Side-chain requirements of a nanobody interface on a MoaD/ThiS family protein

The site on this MoaD/ThiS family protein from Actinomycetota sets the acidic side chains of a helix beside leucine, phenylalanine and methionine. A binder has to cover the nonpolar surface without cutting the neighboring charges off from water or hydrogen-bond partners. The binder here is a nanobody of 122 residues. All complexes and binding outcomes are computed, not measured.

Target sequence: MARVSVKLPVGMTTADGRREVECDAATVGEALEQAVVVEPRLKPRIFRDDGRMWAGVFLNGRNINAREGLATVLEDGDTMKVVPPISGG

Starting nanobody: QVQLQESGGGLVQAGDSLRLSCTTSGSFFIYLTMGWFRQAPGEEREFGASIDSKGATNYADSVKGRFTISRDNAKNTVYLQMNSLKAEDTAVYYCAAGYEPSTRDESSYKYWGQGTQVTVSS

Folding the sequences together gives this model.
Amino acid sequence: MARVSVKLPVGMTTADGRREVECDAATVGEALEQAVVVEPRLKPRIFRDDGRMWAGVFLNGRNINAREGLATVLEDGDTMKVVPPISGG
Amino acid sequence: QVQLQESGGGLVQAGDSLRLSCTTSGSFFIYLTMGWFRQAPGEEREFGASIDSKGATNYADSVKGRFTISRDNAKNTVYLQMNSLKAEDTAVYYCAAGYEPSTRDESSYKYWGQGTQVTVSS
Repeated sequence: MARVSVKLPVGMTTADGRREVECDAATVGEALEQAVVVEPRLKPRIFRDDGRMWAGVFLNGRNINAREGLATVLEDGDTMKVVPPISGG
Repeated sequence: QVQLQESGGGLVQAGDSLRLSCTTSGSFFIYLTMGWFRQAPGEEREFGASIDSKGATNYADSVKGRFTISRDNAKNTVYLQMNSLKAEDTAVYYCAAGYEPSTRDESSYKYWGQGTQVTVSS
């Protein structure tokens, strides 16, 4: 397990005004699951109705698709960022 | 969170077939590796079968050729078809899920069901 932060998409804050969700997780996928529980509005920003991801997910500034995707292993202090698709495009 | 619910367990005779099901909640199913583990009384839980997000399967030698794991992404469900059941197949069967590729190691699976009892009488 690693303690990590998940930065919310631009323009989204938690009810208490935070721009990020703290998680204890071993992989990127586990961290995203926890973040969606804390902030349910993340779910449609990350996933299409059919369950496929359409958002970019970055770990320490690098797209997880360049690594192991949702299986990418986390380390303490890692920062994740969720970048939804551009609407209208 | 991912939640797993097994069903289909029961009492059968040696040589019979049984199909277990495991329904998964949430949006993450298509990205998960799914596995079945089993635990007989007084024994360590052991690997049975796994299927990764791309459909690649792995089986313990003790069940290979008799058990078939499959998944239905439209129903968020994984199945274990168990044929030619033997008394030594008697156990609680657990559905498990994780993001790591197909693996036999139970520590790689984050999410676990409550288990379903399978009893095979001689």

Numbering is sequential along each chain, not by an antibody scheme. In the starting model, CDR1 of the binder lies against target L32, E33, K43, F47, R52, M53 and L70. CDR3 meets target G29, E30 and E33 on the helix and L70 and A71 in a loop.

Round 1 combines Y31→F in CDR1 with Y99→D in CDR3. Binder Y31 rests against target R52, M53 and L70 and hydrogen-bonds to the M53 backbone, while binder Y99 covers target G29, E30, E33, L70 and A71 and hydrogen-bonds to E33. Swapping in the pair is predicted to leave a weaker binder. The variant cannot be placed reliably, but the lost hydroxyl at 31 and a carboxylate near two glutamates are both plausible costs.

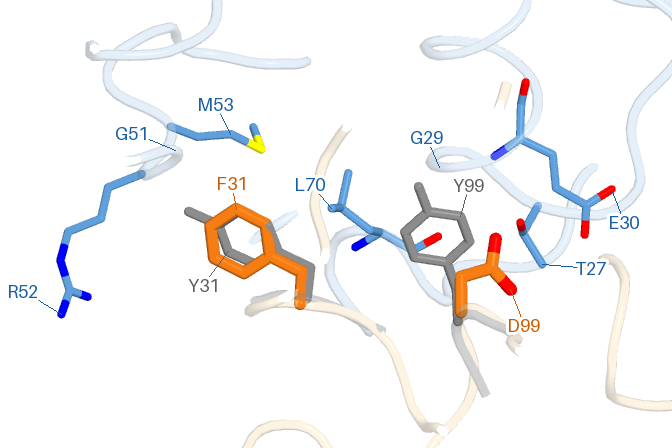
Y31→F and Y99→D overlaid on the earlier pose near target E30, M53 and L70, with old side chains gray, new ones orange and target residues blue. The close-ups each come from a single predicted structure, whose polar contacts are dashed; the text goes by what most predictions agree on, which may be fewer bonds.

Round 2 makes Y99→R alone, replacing the ring that spans the target helix and the L70 loop. Compared with the best design so far, it produces looser predicted binding. Its position is uncertain, though the result suggests that a charge complementary to target E30 and E33 cannot stand in for the ring.

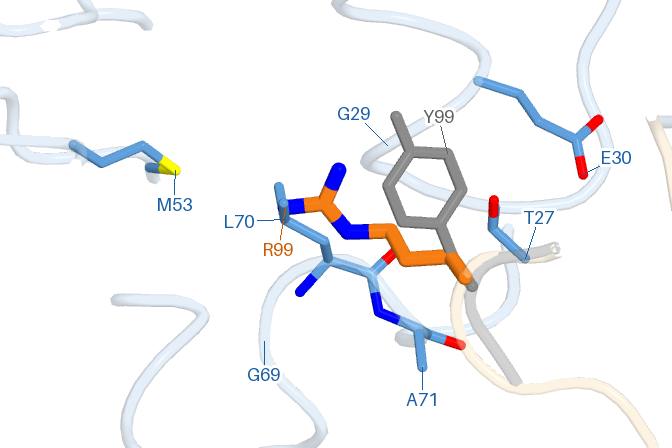
Y99→R overlaid on the earlier pose near target G29, E30 and L70.

Round 3 pairs F28→E in CDR1 with K110→N in CDR3. Binder F28 sits against target L32, E33 and F47, and binder K110 against target E30. The pair appears detrimental to modeled binding. No dependable arrangement emerges; a glutamate would probably be ill suited to a nonpolar patch beside E33, but the two effects are not separated.

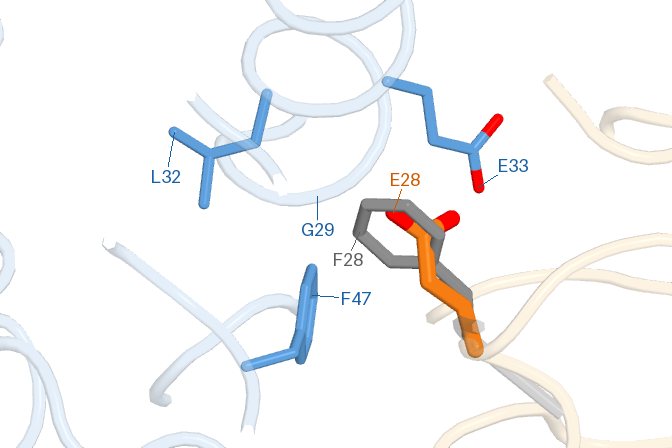
F28→E overlaid on the earlier pose near target L32, E33 and F47.

Round 4 tests F28→N with Y99→F, altering the binder rings that touch target L32 and F47 and target G29 and L70, respectively. This variant's computed binding is weaker than that of the best design so far. Its contacts are unresolved. Asparagine gives up a large nonpolar surface and phenylalanine gives up a hydroxyl, and this round alone cannot apportion the loss.

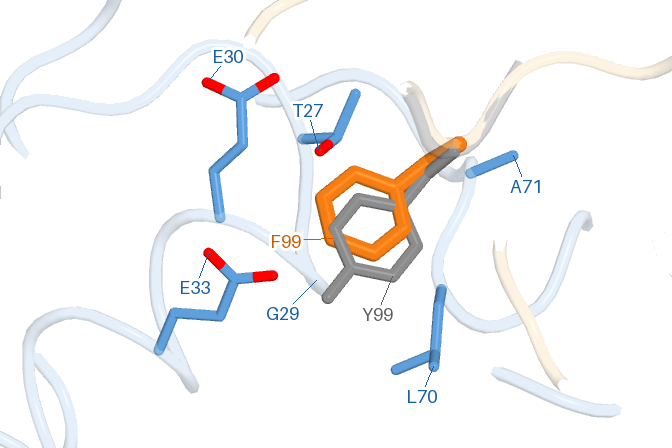
Y99→F overlaid on the earlier pose near target G29, E33 and L70.

Round 5 introduces Y99→L and E100→S in CDR3. Binder Y99 lies broadly against the target helix, whereas E100 only grazes target A71. The variant is expected to lose affinity. Modeling gives no trustworthy placement, but branched leucine may be a poor substitute for a flat ring even though it is nonpolar.

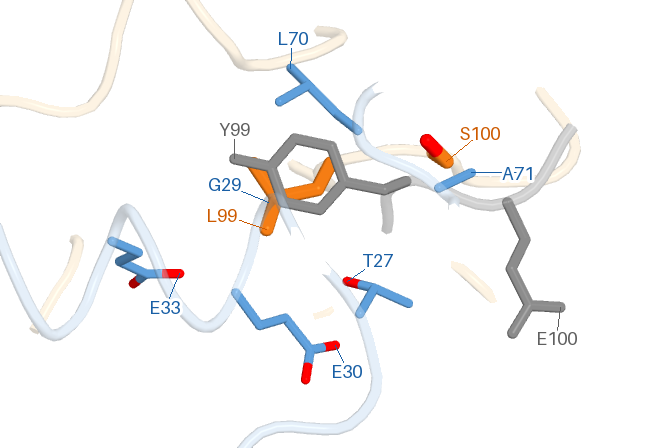
Y99→L and E100→S with target T27, E30, L70 and A71.

Round 6 makes Y99→N and Y111→F, changing the two CDR3 tyrosines that hydrogen-bond to target E33. The prediction is a regression from the best design so far. The geometry is uncertain, and either the missing ring at 99 or the missing hydrogen-bond donor at 111 could be responsible.

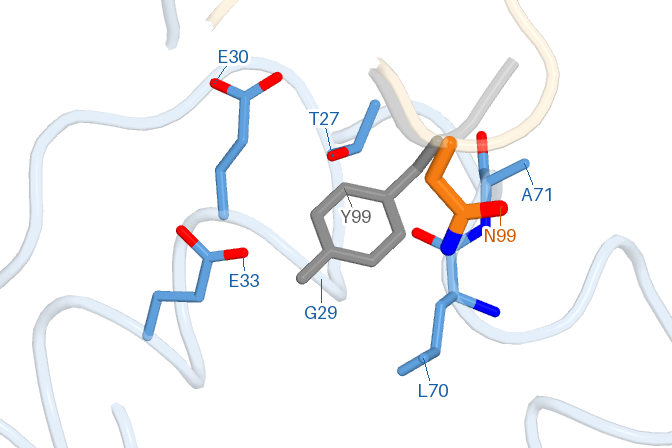
Y99→N overlaid on the earlier pose near target E30, E33 and L70.

Round 7 combines F28→I, at the contact with target L32 and F47, with K110→H, at the contact with target E30. Swapping these in is predicted to weaken the binder. New contacts cannot be assigned. Isoleucine keeps position 28 nonpolar, so size or shape may matter there, although the histidine could also contribute.

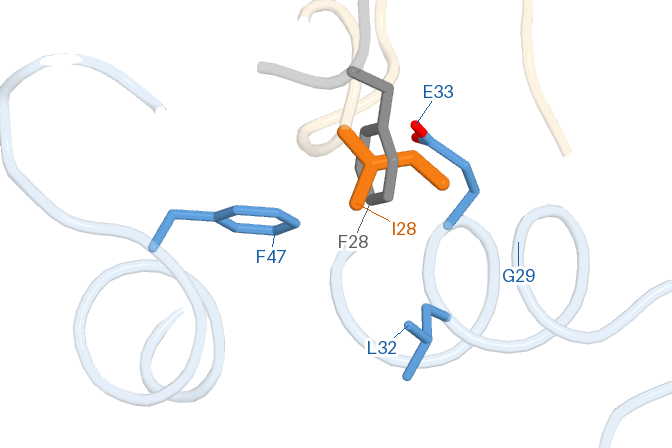
F28→I with target L32, E33 and F47.

Round 8 changes neighbors in CDR1, S27→N and F28→Y. Binder S27 hydrogen-bonds to target K43 and, like F28, touches target F47. Against the best design so far, the pair produces looser computed binding. The complex is poorly defined; a hydroxyl may be unwelcome near target L32, or the larger asparagine may disturb the K43 contact.

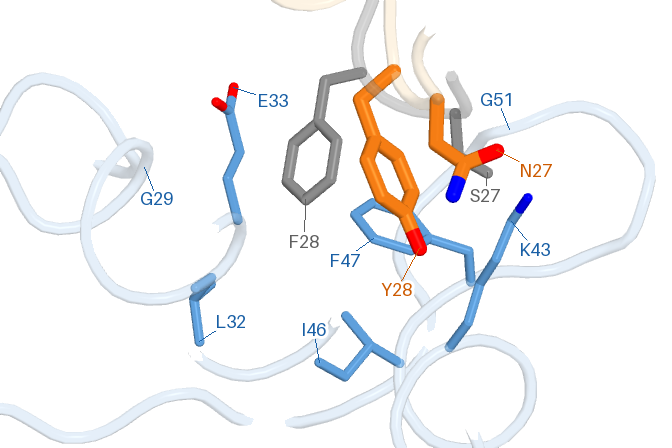
S27→N and F28→Y overlaid on the earlier pose near target L32, K43 and F47.

Round 9 isolates Y31→L, at the binder residue that meets target R52, M53 and L70. The mutation appears harmful to predicted binding. Although the variant has no settled orientation, leucine offers neither a ring nor a hydroxyl for the M53 backbone, and either loss could explain the result.

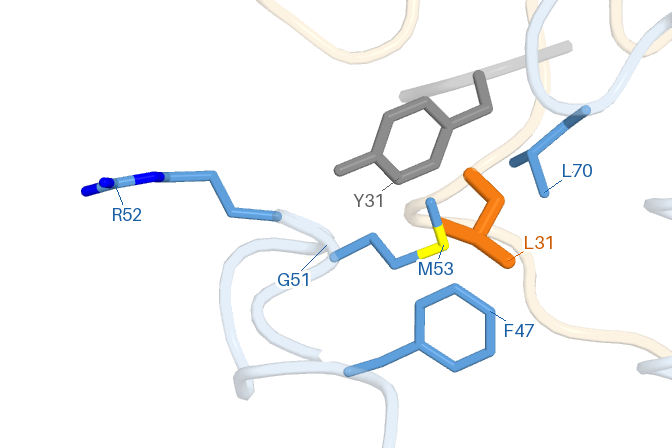
Y31→L with target F47, R52, M53 and L70.

Round 10 makes F28→T and Y31→D, replacing the CDR1 rings that face target L32 and F47 and target M53 and L70. Binding of this variant is modeled as weaker than that of the best design so far. No reliable contacts are available, but two small polar side chains would probably leave much of this nonpolar surface uncovered.

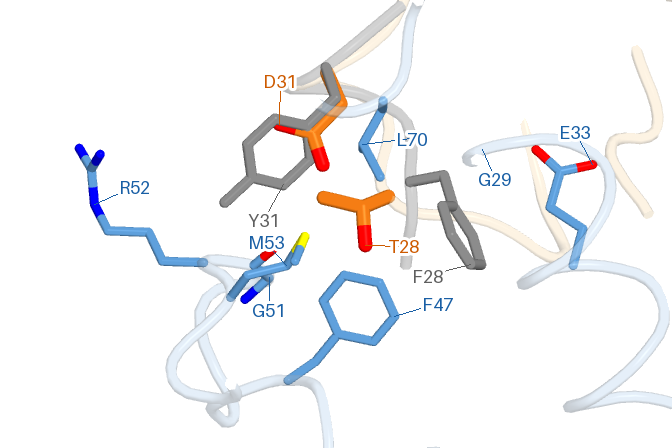
F28→T and Y31→D overlaid on the earlier pose near target F47, M53 and L70.

Round 11 joins Y31→L to Y99→K, at the two binder tyrosines that share target L70. The variant is predicted to lose affinity, so the starting design remains the best so far. Its placement is ambiguous. Y31→L is already unfavorable alone, and a lysine near the target glutamates evidently does not rescue it.

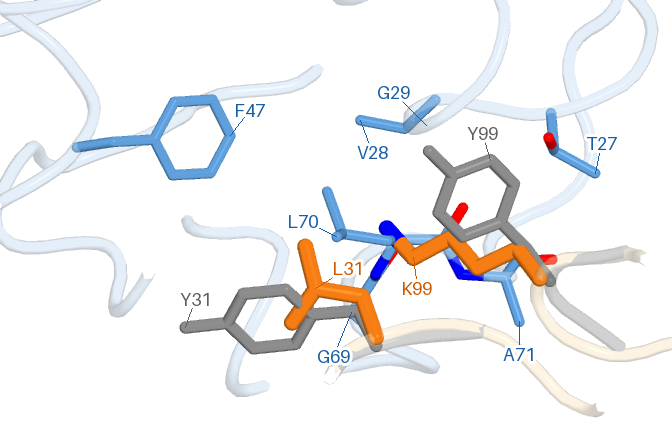
Y31→L and Y99→K overlaid on the earlier pose near target G29, F47 and L70.

Round 12 makes Y99→F alone, removing the hydroxyl that bonds to target E33. The prediction is a large improvement on the best design so far, and the mutation is carried forward. Binder F99 keeps contact with target G29, E30 and L70 but leaves E33 and A71, and the backbone of binder framework residue V2 gains a hydrogen bond to E33.

The ring therefore seems to be the useful part of this side chain. Glycine leaves the helix surface open at G29, which suits a flat ring, and burying a hydroxyl may cost more in lost hydration than its hydrogen bond repays. The result also points to F28→N as the damaging mutation in round 4.

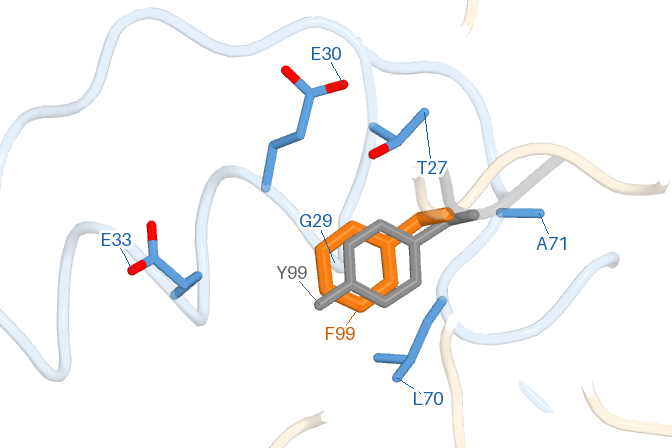
Y99→F with target G29, E30, E33 and L70.

Round 13 adds E100→I and S102→N in CDR3. Binder E100 only brushes target T27 and A71, and S102 has no persistent contact. Swapping in the pair is expected to give a stronger binder, and both are kept. I100 now rests on target T27, while N102 still has no stable partner. Added packing and the removal of a negative charge near an acidic helix are likely reasons, though an indirect effect of N102 on the loop is not excluded.

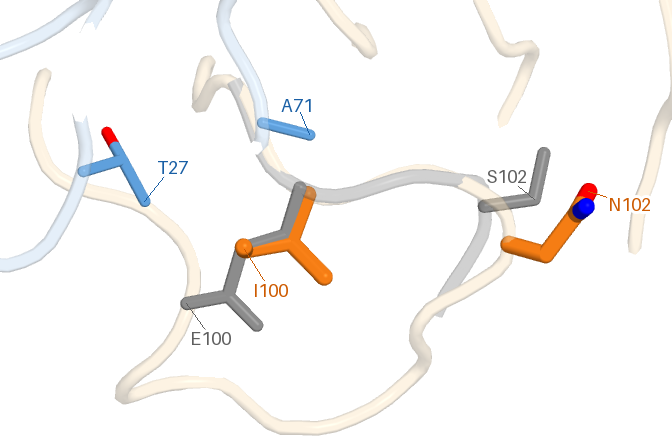
E100→I and S102→N with target T27 and A71.

Round 14 tests F99→Q, at the binder ring lying on target G29, E30 and L70. Compared with the best design so far, it produces far looser predicted binding, and F99 stays. The model no longer settles on a clear complex. A flexible polar amide presumably cannot reproduce the ring's packing, consistent with the decline of every variant lacking an aromatic residue here.

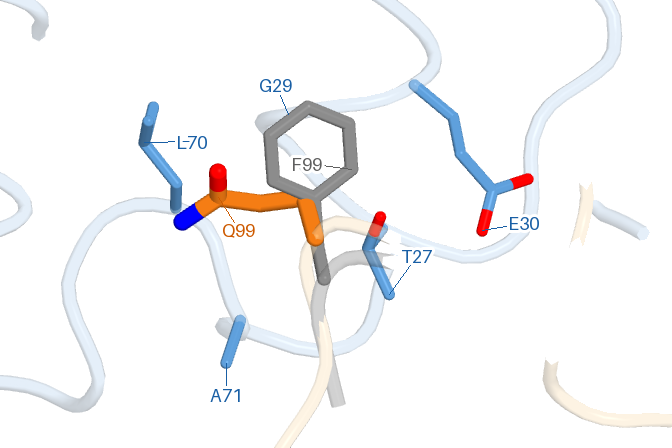
F99→Q overlaid on the earlier pose near target G29, E30 and L70.

Round 15 combines I30→L in CDR1 with K110→S in CDR3. Binder I30 touches target R52, and K110 lies against target E30 without a hydrogen bond. The pair appears beneficial to modeled binding, and both mutations are retained. L30 contacts target G51 instead, and S110 adds a hydrogen bond to E30 while still touching it. A short hydroxyl side chain may engage the carboxylate more readily than a mobile lysine does, but either mutation could supply the gain.

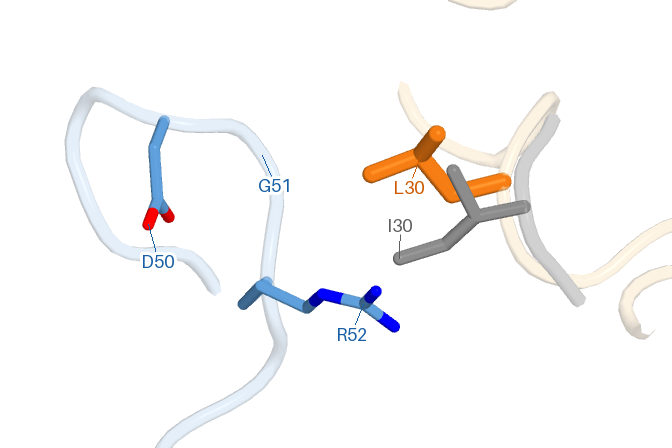
I30→L with target D50, G51 and R52.

Round 16 makes L30→S and S110→T, at the binder residues that touch target G51 and hydrogen-bond to target E30. This variant's computed binding is weaker than that of the best design so far, and neither mutation is kept. T110 preserves the bond to E30, whereas S30 makes no lasting contact. Lost packing at position 30 is thus the likelier cause, although the extra methyl group of threonine is not tested separately.

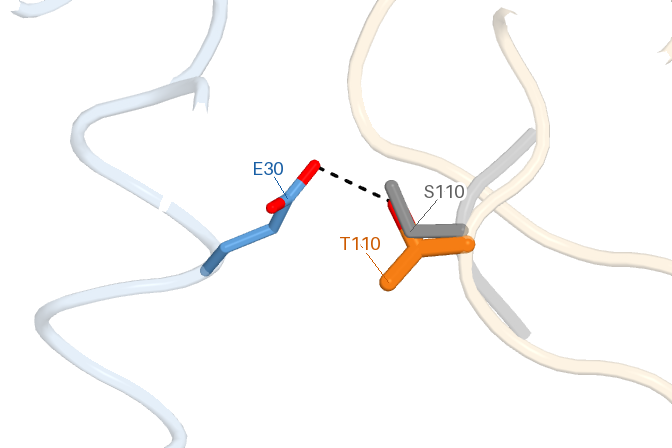
S110→T with target E30.

The best design overall is that of round 15, which carries I30→L, Y99→F, E100→I, S102→N and K110→S. It is predicted to bind far better than the starting nanobody, and its interface is modeled with confidence.

Final nanobody: QVQLQESGGGLVQAGDSLRLSCTTSGSFFLYLTMGWFRQAPGEEREFGASIDSKGATNYADSVKGRFTISRDNAKNTVYLQMNSLKAEDTAVYYCAAGFIPNTRDESSYSYWGQGTQVTVSS

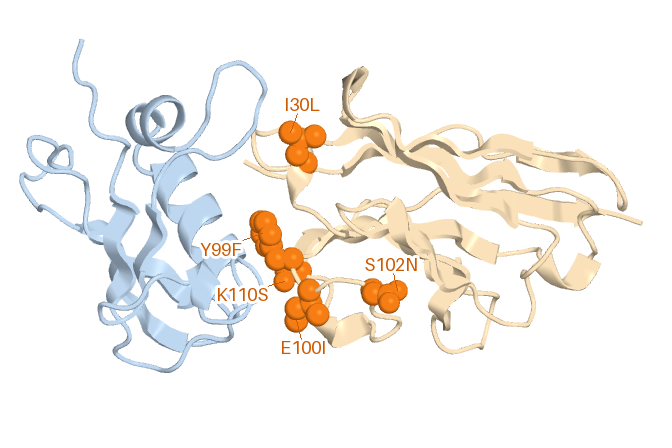
The final complex, with the target pale blue, the binder pale orange and the side chains that differ from the start as orange spheres.

The predictions favor an interface built on aromatic binder residues at 28, 31 and 99. The clearest preference is for phenylalanine at 99, over target G29, E30 and L70. F28 covers target L32, E33, V36 and F47, and Y31 lies against target F47, M53 and L70 while bonding to the M53 backbone. At the edges, the favored design has aliphatic residues at 30 and 100, against target G51 and T27, and hydroxyl groups at 110 and 111, bonded to target E30 and E33, although these four preferences rest on paired mutations. Binder S27 touches target F47, and the framework contributes Q1 against target V37 and the V2 backbone bond to E33.

The predictions argue against replacing the central rings with charged, small polar or aliphatic side chains, and against placing a positive charge at 99 simply because the helix is acidic. In these models, the target is best served by rings on its nonpolar surface and neutral hydrogen-bond donors at its glutamates.